# A Nanobody on the Helical Face of Hemerythrin

Let's begin with a tryptophan. It stood out from a helix of our target, hemerythrin, and the nanobody gathered side chains around its broad ring.

Here is the target sequence: MFKWDEKYKIGIWQIDEQHQELFRIAGQAYNLLNETREDKFDDIIEVIKELQRYTVYHFNTEEGFMTEHNYDGFRVQKQQHGEFVNKIYSIEAEQINEDQEDFILGLLCYVSEWLINHILEEDMKMVKLKRLRA

And here is the starting nanobody: QVQLVESGGGLVQAGGSLRLSCAASGFTFEIEYTHWYRQAPGKEREWVAAIRIKGPSTHYADSVKGRFTISRDNAKNTVYLQMNSLKPEDTAVYYCNVDAFDRDPRGGFYWGQGTQVTVSA

Structure prediction before any mutation:
Amino acid sequence: MFKWDEKYKIGIWQIDEQHQELFRIAGQAYNLLNETREDKFDDIIEVIKELQRYTVYHFNTEEGFMTEHNYDGFRVQKQQHGEFVNKIYSIEAEQINEDQEDFILGLLCYVSEWLINHILEEDMKMVKLKRLRA
Amino acid sequence: QVQLVESGGGLVQAGGSLRLSCAASGFTFEIEYTHWYRQAPGKEREWVAAIRIKGPSTHYADSVKGRFTISRDNAKNTVYLQMNSLKPEDTAVYYCNVDAFDRDPRGGFYWGQGTQVTVSA
Repeated sequence: MFKWDEKYKIGIWQIDEQHQELFRIAGQAYNLLNETREDKFDDIIEVIKELQRYTVYHFNTEEGFMTEHNYDGFRVQKQQHGEFVNKIYSIEAEQINEDQEDFILGLLCYVSEWLINHILEEDMKMVKLKRLRA
Repeated sequence: QVQLVESGGGLVQAGGSLRLSCAASGFTFEIEYTHWYRQAPGKEREWVAAIRIKGPSTHYADSVKGRFTISRDNAKNTVYLQMNSLKPEDTAVYYCNVDAFDRDPRGGFYWGQGTQVTVSA
């Protein structure tokens, strides 16, 4: 389902490990679907909080690499990062409680599509232009 | 309050060994990586090694691979840098740096004050 693939590696070890961690955190949400509990609200909230915190941490790492190496795509990436963060921090309790299973699936789909596209289109571009010294 | 304290530096002859320690305290959040950096007089600070706290990952700069080993003792909240086969070019102030995953939006990098390593010919 939502799984790390070696083709997502960009060649910067810290960023590659953090990308794998983002997939792991998202996978915790997927695991909640398989639990027999009736109400998963508190666990969904904890996964969202972990995702929010780790995403900000990860983007700070990427932006640090970009500024250290004077990457000319920094402003575009920073804007994309800000938009994603705003989206995941705008999640409200009523969105979750209306249908917890549907919420988890929607979150997984959104995060996985965003993250995979970002890695393959923007992060790879950063490495291919050879503007970074890893 | 978050604090990082390096220790273990000193004067050693070429070919010798030293073990640096980075003791962390005051963290209320998850540490993802601990790094060692070094800065020689008149040079920019350079990255030396990193360890991921939640796994077996260790990483080294090419200049120290095979000579330096980074390790951790999570019970003591301490990261070590074992430096073997030391060369005069390893002379620098060594700093530990913690990449912290903070539930507080203020997150950030935390640096120690550094420990001097001097390697004589």

Every structure and binding effect I'll describe came from computation, with no experiment behind it. Numbering runs sequentially along each chain rather than by an antibody scheme.

That tryptophan was target Trp13, and around it sat the binder's Tyr33 and His35 from CDR1, Trp47 from the framework, and Ala50 and His59 from CDR2. Nearby, target Glu17 and Glu21 presented an acidic edge to CDR2, while target Tyr54 and Tyr57 offered an aromatic surface to CDR1 and CDR3. A script chose the changes, making each candidate from the best design so far, which I'll call the working design.

## The aromatic surface and CDR3

The first candidate was Tyr33→Ala + Phe101→Ile. Binder Tyr33 had rested against target Trp13 and Gln14 and hydrogen-bonded to Glu17, while Phe101, in CDR3, lay against target Tyr54 and Tyr57. The prediction: a far worse binder. No reliable pose emerged. Losing both rings probably removed too much packing, though I can't divide the blame.

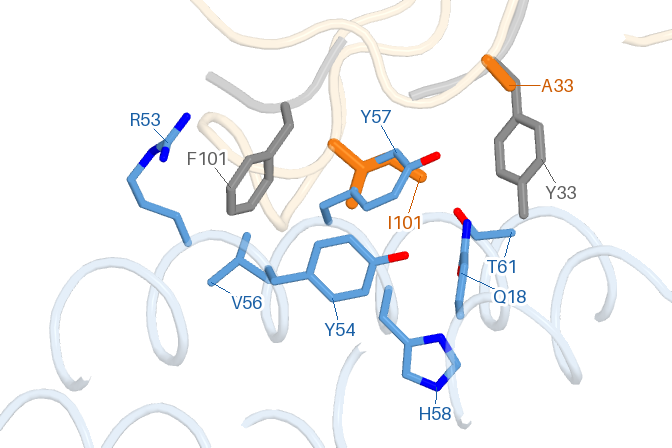
Tyr33→Ala + Phe101→Ile is laid onto the earlier pose, with old side chains gray, new ones orange, and target residues, including Tyr54 and Tyr57, blue. Each close-up shows one of several predicted models, with close polar atoms joined by dashes; the text goes by what most predictions agree on, which may be fewer bonds.

Next came Gly108→Arg, at a CDR3 position with no lasting hold on the target. The predicted binding outlook was positive, and this became the working design. The arginine lay against target Tyr57 and Thr61, hydrogen-bonding to Thr61 and to the backbone of Tyr57. Its length and polar tip presumably engaged a surface that glycine couldn't reach.

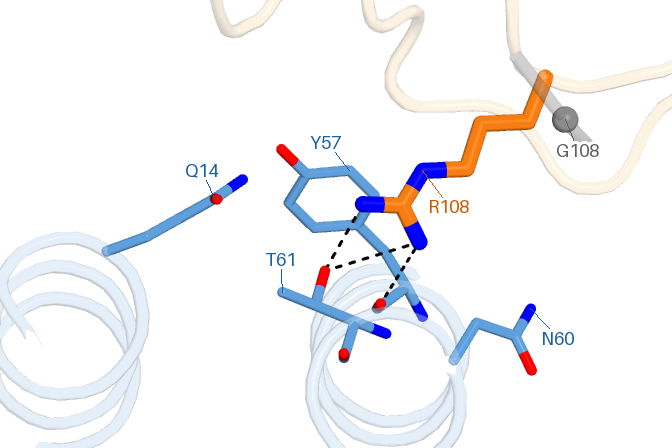
Gly108→Arg is shown with target Tyr57, Asn60 and Thr61.

Phe101→Tyr added a hydroxyl to a ring that now touched target Arg53, Tyr54 and Tyr57. In the model, the change seemed to do essentially nothing, so phenylalanine stayed. The new ring still met both target tyrosines, though not Arg53, suggesting that the aromatic packing was what counted.

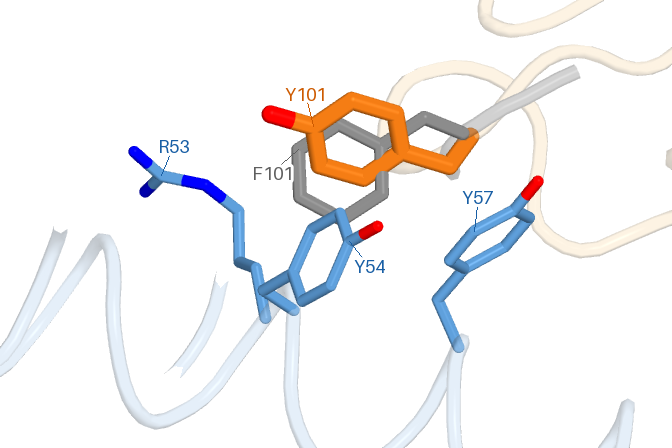
Phe101→Tyr appears beside target Arg53, Tyr54 and Tyr57.

## Polar contacts across the site

Ser57→Pro + Asp99→Ser altered two polar residues. Binder Ser57, in CDR2, had hydrogen-bonded to target Glu17, and Asp99, in CDR3, to target Gln14 and Tyr57. The modelled interaction lost much of its strength against the working design, and its pose was uncertain. Proline has no hydroxyl to offer and serine is shorter than aspartate, so either could have broken a link.

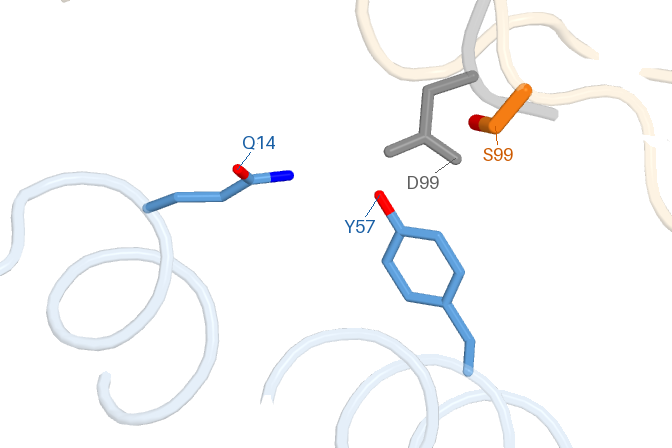
Asp99→Ser is overlaid on the earlier pose, near target Gln14 and Tyr57.

Tyr33→Asn + Asp99→Asn put amides in place of the ring on target Trp13 and the carboxylate between target Gln14 and Tyr57. The computed result: a much poorer binder, with no convincing placement. Reduced packing and a weaker hydrogen-bond acceptor may both have contributed.

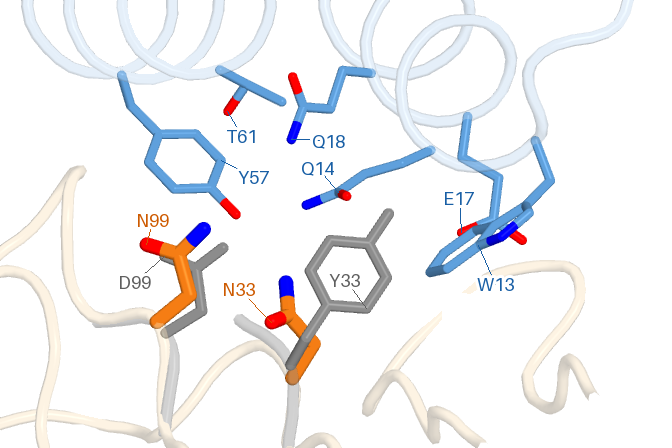
Tyr33→Asn + Asp99→Asn is set on the earlier pose, among target Trp13, Gln14, Glu17 and Tyr57.

Now consider Arg52→Leu + Phe101→Tyr. Binder Arg52, in CDR2, had formed a salt bridge with target Glu21, and Phe101 had rested on the target tyrosines. The predicted outlook was strongly negative, and the model found no dependable pose. Because tyrosine alone had been tolerated at position 101, suspicion fell on the missing salt bridge.

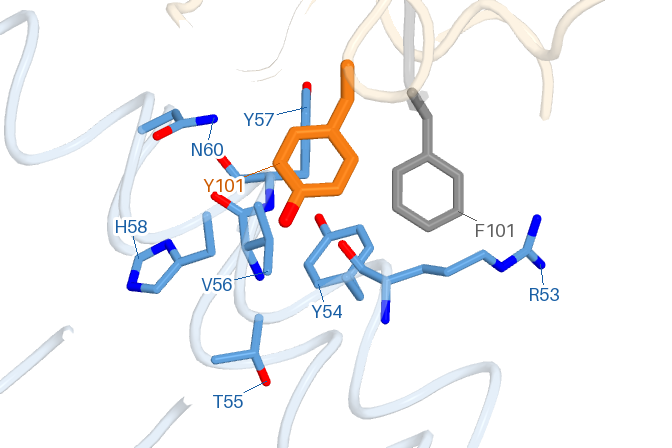
Phe101→Tyr is laid onto the earlier pose, with target Arg53, Tyr54 and Tyr57.

## The rim at target Thr61

Arg108→Val put a short, branched side chain where arginine had reached target Tyr57 and Thr61. The change seemed to hurt predicted binding. Valine made no lasting contact. Binder Pro105 picked up target Arg53 and Val56, plus a backbone hydrogen bond with Tyr57, but apparently that didn't repay the loss.

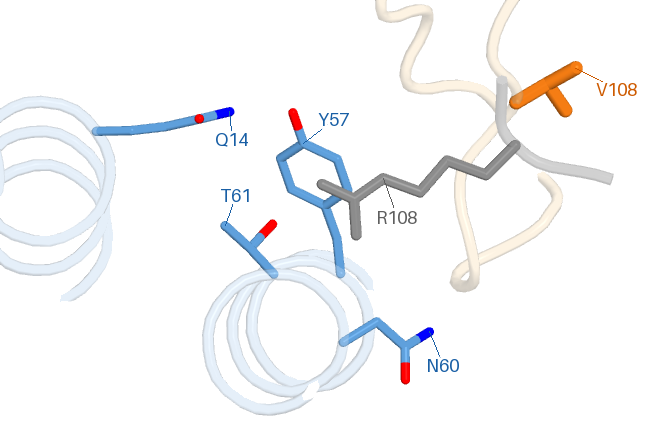
Arg108→Val is shown with target Tyr57, Asn60 and Thr61.

Ser57→Val + Arg108→Gly replaced that same arginine along with the serine bonded to target Glu17. The computed interaction was far weaker than the working design's. Val57 only grazed Glu17 and Gly108 held nothing steadily, although binder Pro105 and Arg106 found target Val56 and Asn60, respectively. Giving up hydrogen bonds in both loops likely explained the size of the drop.

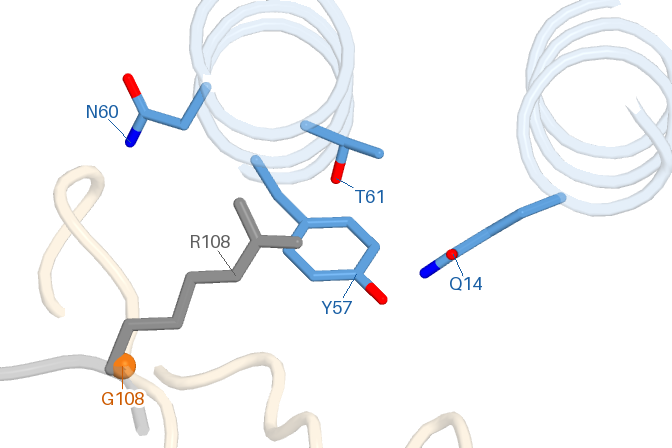
Arg108→Gly appears with target Gln14, Tyr57 and Thr61.

## The tryptophan pocket and the acidic edge

Ser57→Asn + His59→Phe changed two CDR2 residues that hydrogen-bonded to target Glu17, with the histidine also touching Trp13. The prediction: a far worse binder, lacking a trustworthy pose. Phenylalanine keeps a ring but can't donate histidine's hydrogen bond, and asparagine may have fitted poorly in serine's place.

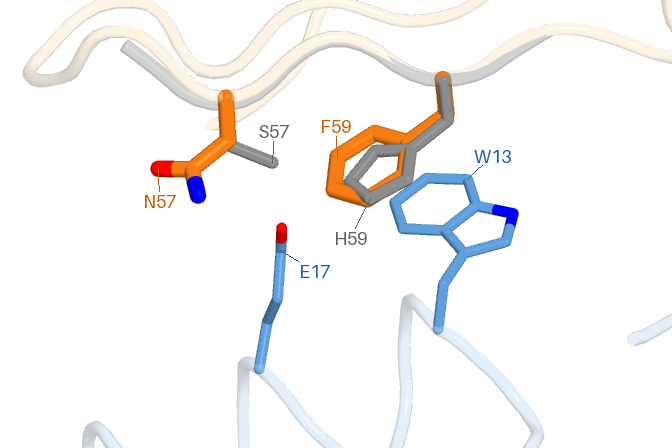
Ser57→Asn + His59→Phe is overlaid on the earlier pose, beside target Trp13 and Glu17.

Ala50→Glu replaced a CDR2 methyl group that sat against target Trp13. The modelled binding outlook was sharply negative, and the nanobody couldn't be placed with confidence. Glutamate probably crowded the tryptophan while bringing negative charge close to target Glu17.

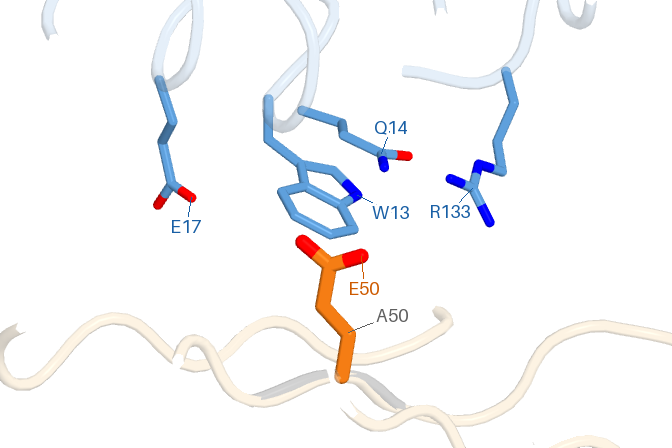
Ala50→Glu is set on the earlier pose, with target Trp13, Gln14, Glu17 and Arg133.

Then Tyr33→Asn was tried alone, replacing the tyrosine that met target Trp13, Gln14 and Glu17. By the calculation, it seemed to hurt. Asparagine kept only the Trp13 contact, and over in CDR3, Arg108 lost its hold on target Thr61 and its packing on Tyr57. So binder Tyr33 may have helped seat the whole nanobody.

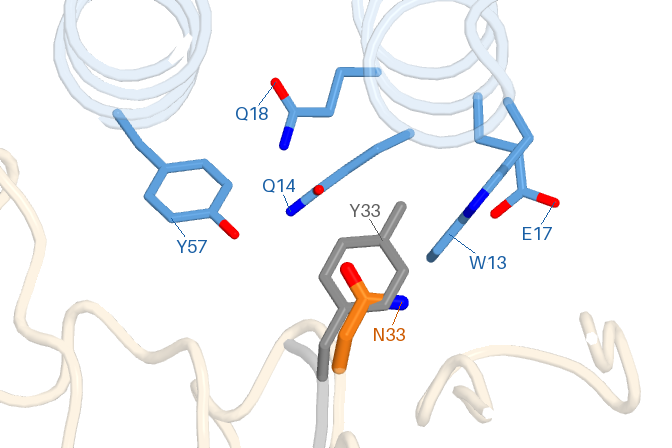
Tyr33→Asn is shown among target Trp13, Gln14 and Glu17.

Arg52→Leu also had its own turn, exchanging the partner of target Glu21 for a hydrocarbon side chain. The predicted interaction lost a great deal of strength, and no clear pose remained. This change sufficed without Phe101→Tyr, supporting the idea that the charge pair was an anchor.

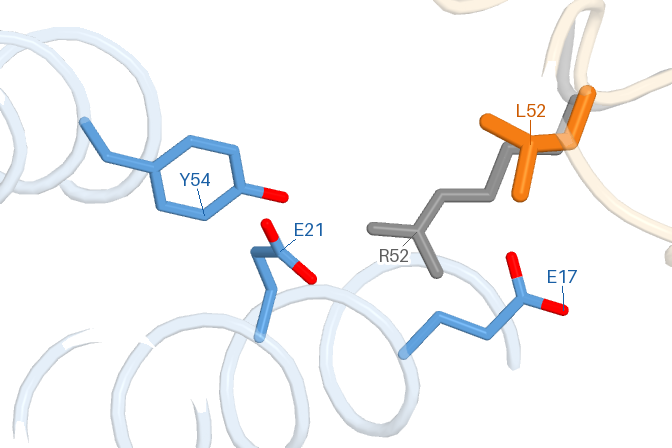
Arg52→Leu is laid onto the earlier pose, near target Glu17, Glu21 and Tyr54.

## The loops around target Tyr57 and Glu21

The working design still carried only Gly108→Arg when Gly107→Ile changed the neighboring glycine, which had no regular target partner. The computed result: no real change in binding, so glycine stayed. Binder Pro105 gained a contact with target Val56, but isoleucine found no partner, probably because it lay too far away.

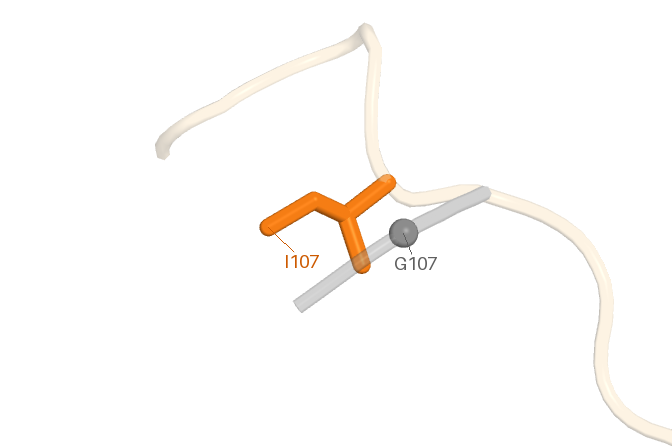
Gly107→Ile is shown with no target residue near enough to draw.

Next was Lys54→Arg + Arg103→Leu. Binder Lys54, in CDR2, had no stable contact, while Arg103, in CDR3, touched target Val56 and hydrogen-bonded to Tyr89. The predicted outlook was positive, and both changes entered the working design. Leu103 settled against target Arg53, Val56 and Tyr57, with a backbone hydrogen bond to Asn60, while Arg54 just brushed target Tyr54. Elsewhere, binder Tyr33 gained packing on target Glu17, and binder Glu32 lost its hydrogen bond to target Tyr54. Leucine may have fitted better and spared target Arg53 a like-charged neighbor, but neither change was tested alone.

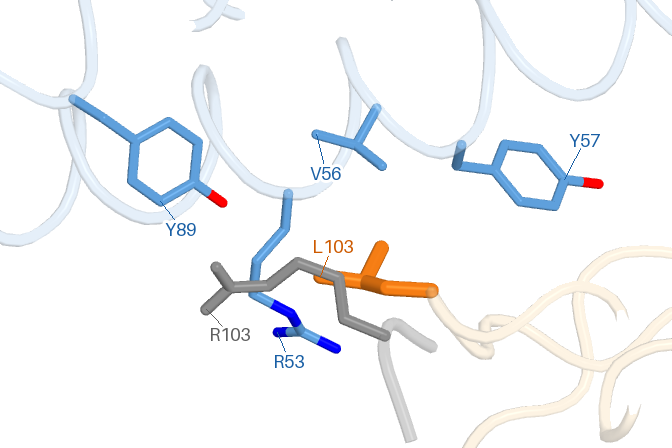
Arg103→Leu appears with target Arg53, Val56, Tyr57 and Tyr89.

His35→Asn + Arg52→Met replaced a ring beside target Trp13 and the arginine paired with target Glu21. In the model, the pair seemed to hurt badly, leaving no credible pose. Methionine, like leucine, can't form a salt bridge, although a looser tryptophan pocket may also have mattered.

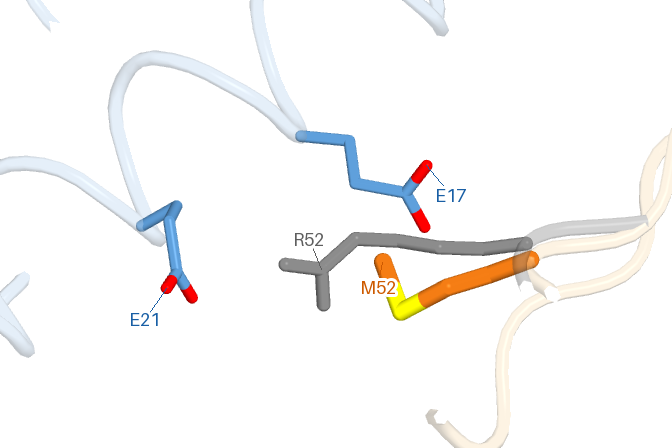
Arg52→Met is overlaid on the earlier pose, beside target Glu17 and Glu21.

In Asp99→Glu + Arg108→Ile, the outgoing aspartate was at this point bonded only to target Tyr57, and the arginine held Tyr57 and Thr61. The modelled interaction roughly kept its strength, and the working design stood. Glu99 hydrogen-bonded to both target Gln14 and Tyr57, and binder Arg54 gained a salt bridge with target Glu21, though it also approached the like-charged target Arg24. Meanwhile, Ile108 made no lasting contact, and Leu103 let go of target Arg53, Val56 and Asn60. The gains and losses plausibly cancelled.

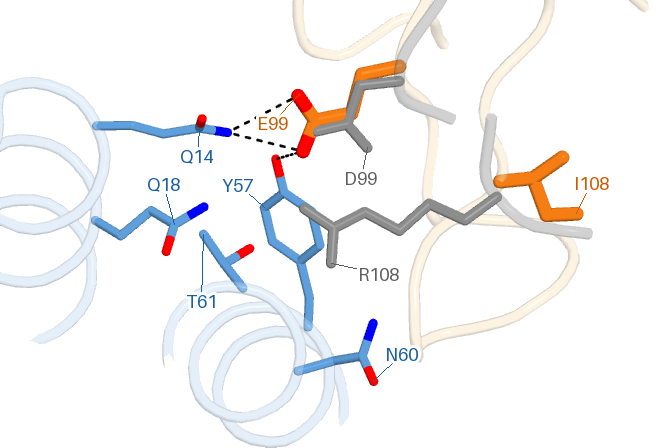
Asp99→Glu + Arg108→Ile is shown with target Gln14, Tyr57, Asn60 and Thr61.

Glu32→Gln removed the charge from a CDR1 residue resting on target Tyr57. The prediction: a better binder, which became the working design. Glutamine touched the same tyrosine, and binder Tyr33 lost its extra packing on target Glu17, so the contacts didn't explain the gain. Perhaps less negative charge suited a site with an acidic edge.

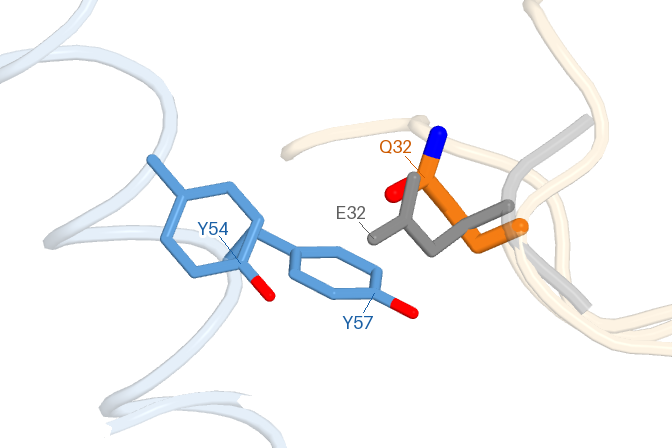
Glu32→Gln appears beside target Tyr54 and Tyr57.

Leu103→Tyr put a ring where leucine had met target Arg53, Val56 and Tyr57 and made a backbone hydrogen bond to Asn60. The computed binding outlook was negative, so leucine stayed. Tyrosine retained only the Arg53 contact, suggesting that its larger, rigid side chain couldn't settle into the same space.

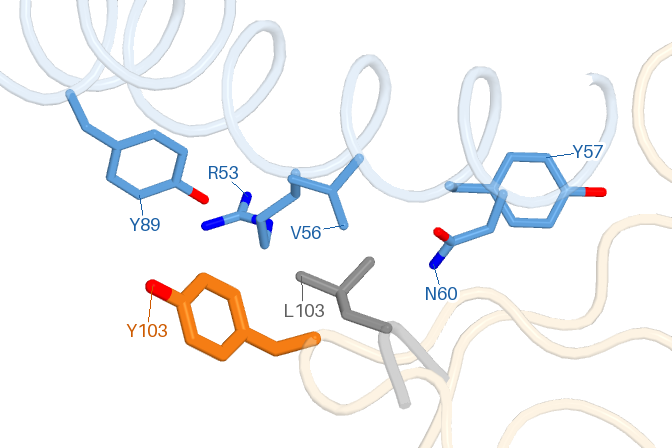
Leu103→Tyr is shown among target Arg53, Val56, Tyr57 and Asn60.

## The whole interface

The best design overall carried Glu32→Gln + Lys54→Arg + Arg103→Leu + Gly108→Arg. It was predicted to bind far better than the starting nanobody, with a confidently modelled interface.

Here is its sequence: QVQLVESGGGLVQAGGSLRLSCAASGFTFEIQYTHWYRQAPGKEREWVAAIRIRGPSTHYADSVKGRFTISRDNAKNTVYLQMNSLKPEDTAVYYCNVDAFDLDPRGRFYWGQGTQVTVSA

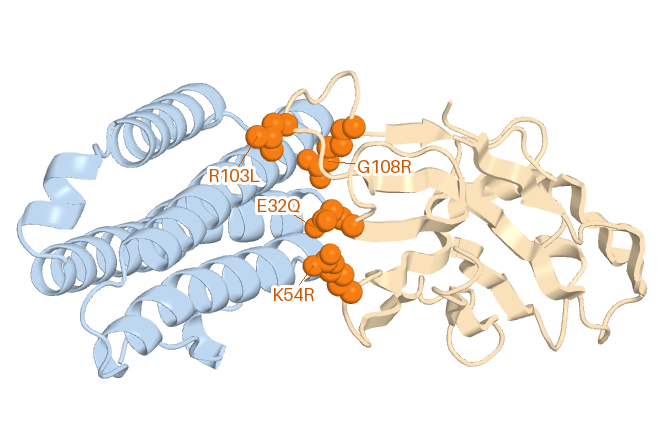
The final complex is shown with the target pale blue, the binder pale orange, and side chains that differ from the start as orange spheres.

So what did this target want? Around target Trp13, the predictions favored keeping the pocket of binder Tyr33, His35, Trp47 and His59, with a small, uncharged Ala50. Along the acidic edge, they favored hydrogen-bond donors for target Glu17 at binder positions 33, 57 and 59, and especially a positive Arg52 facing target Glu21. Remember that binder positions 35, 57 and 59 were changed only in combinations, and Trp47 never.

The room for predicted improvement lay mostly around target Tyr57. There the favored binder had a neutral Gln32, a carboxylate at 99, an aromatic ring at 101, and Leu103, which arrived together with Arg54. Arg108 extended the interface to target Thr61, although isoleucine was tolerated there alongside Glu99.

The predictions argued against shrinking binder Tyr33, putting glutamate in the tryptophan pocket, neutralizing position 52, stripping target Glu17 of its partners, or placing tyrosine at 103. They favored preserving the pocket and its polar anchors while adding well-fitted contacts at the rim.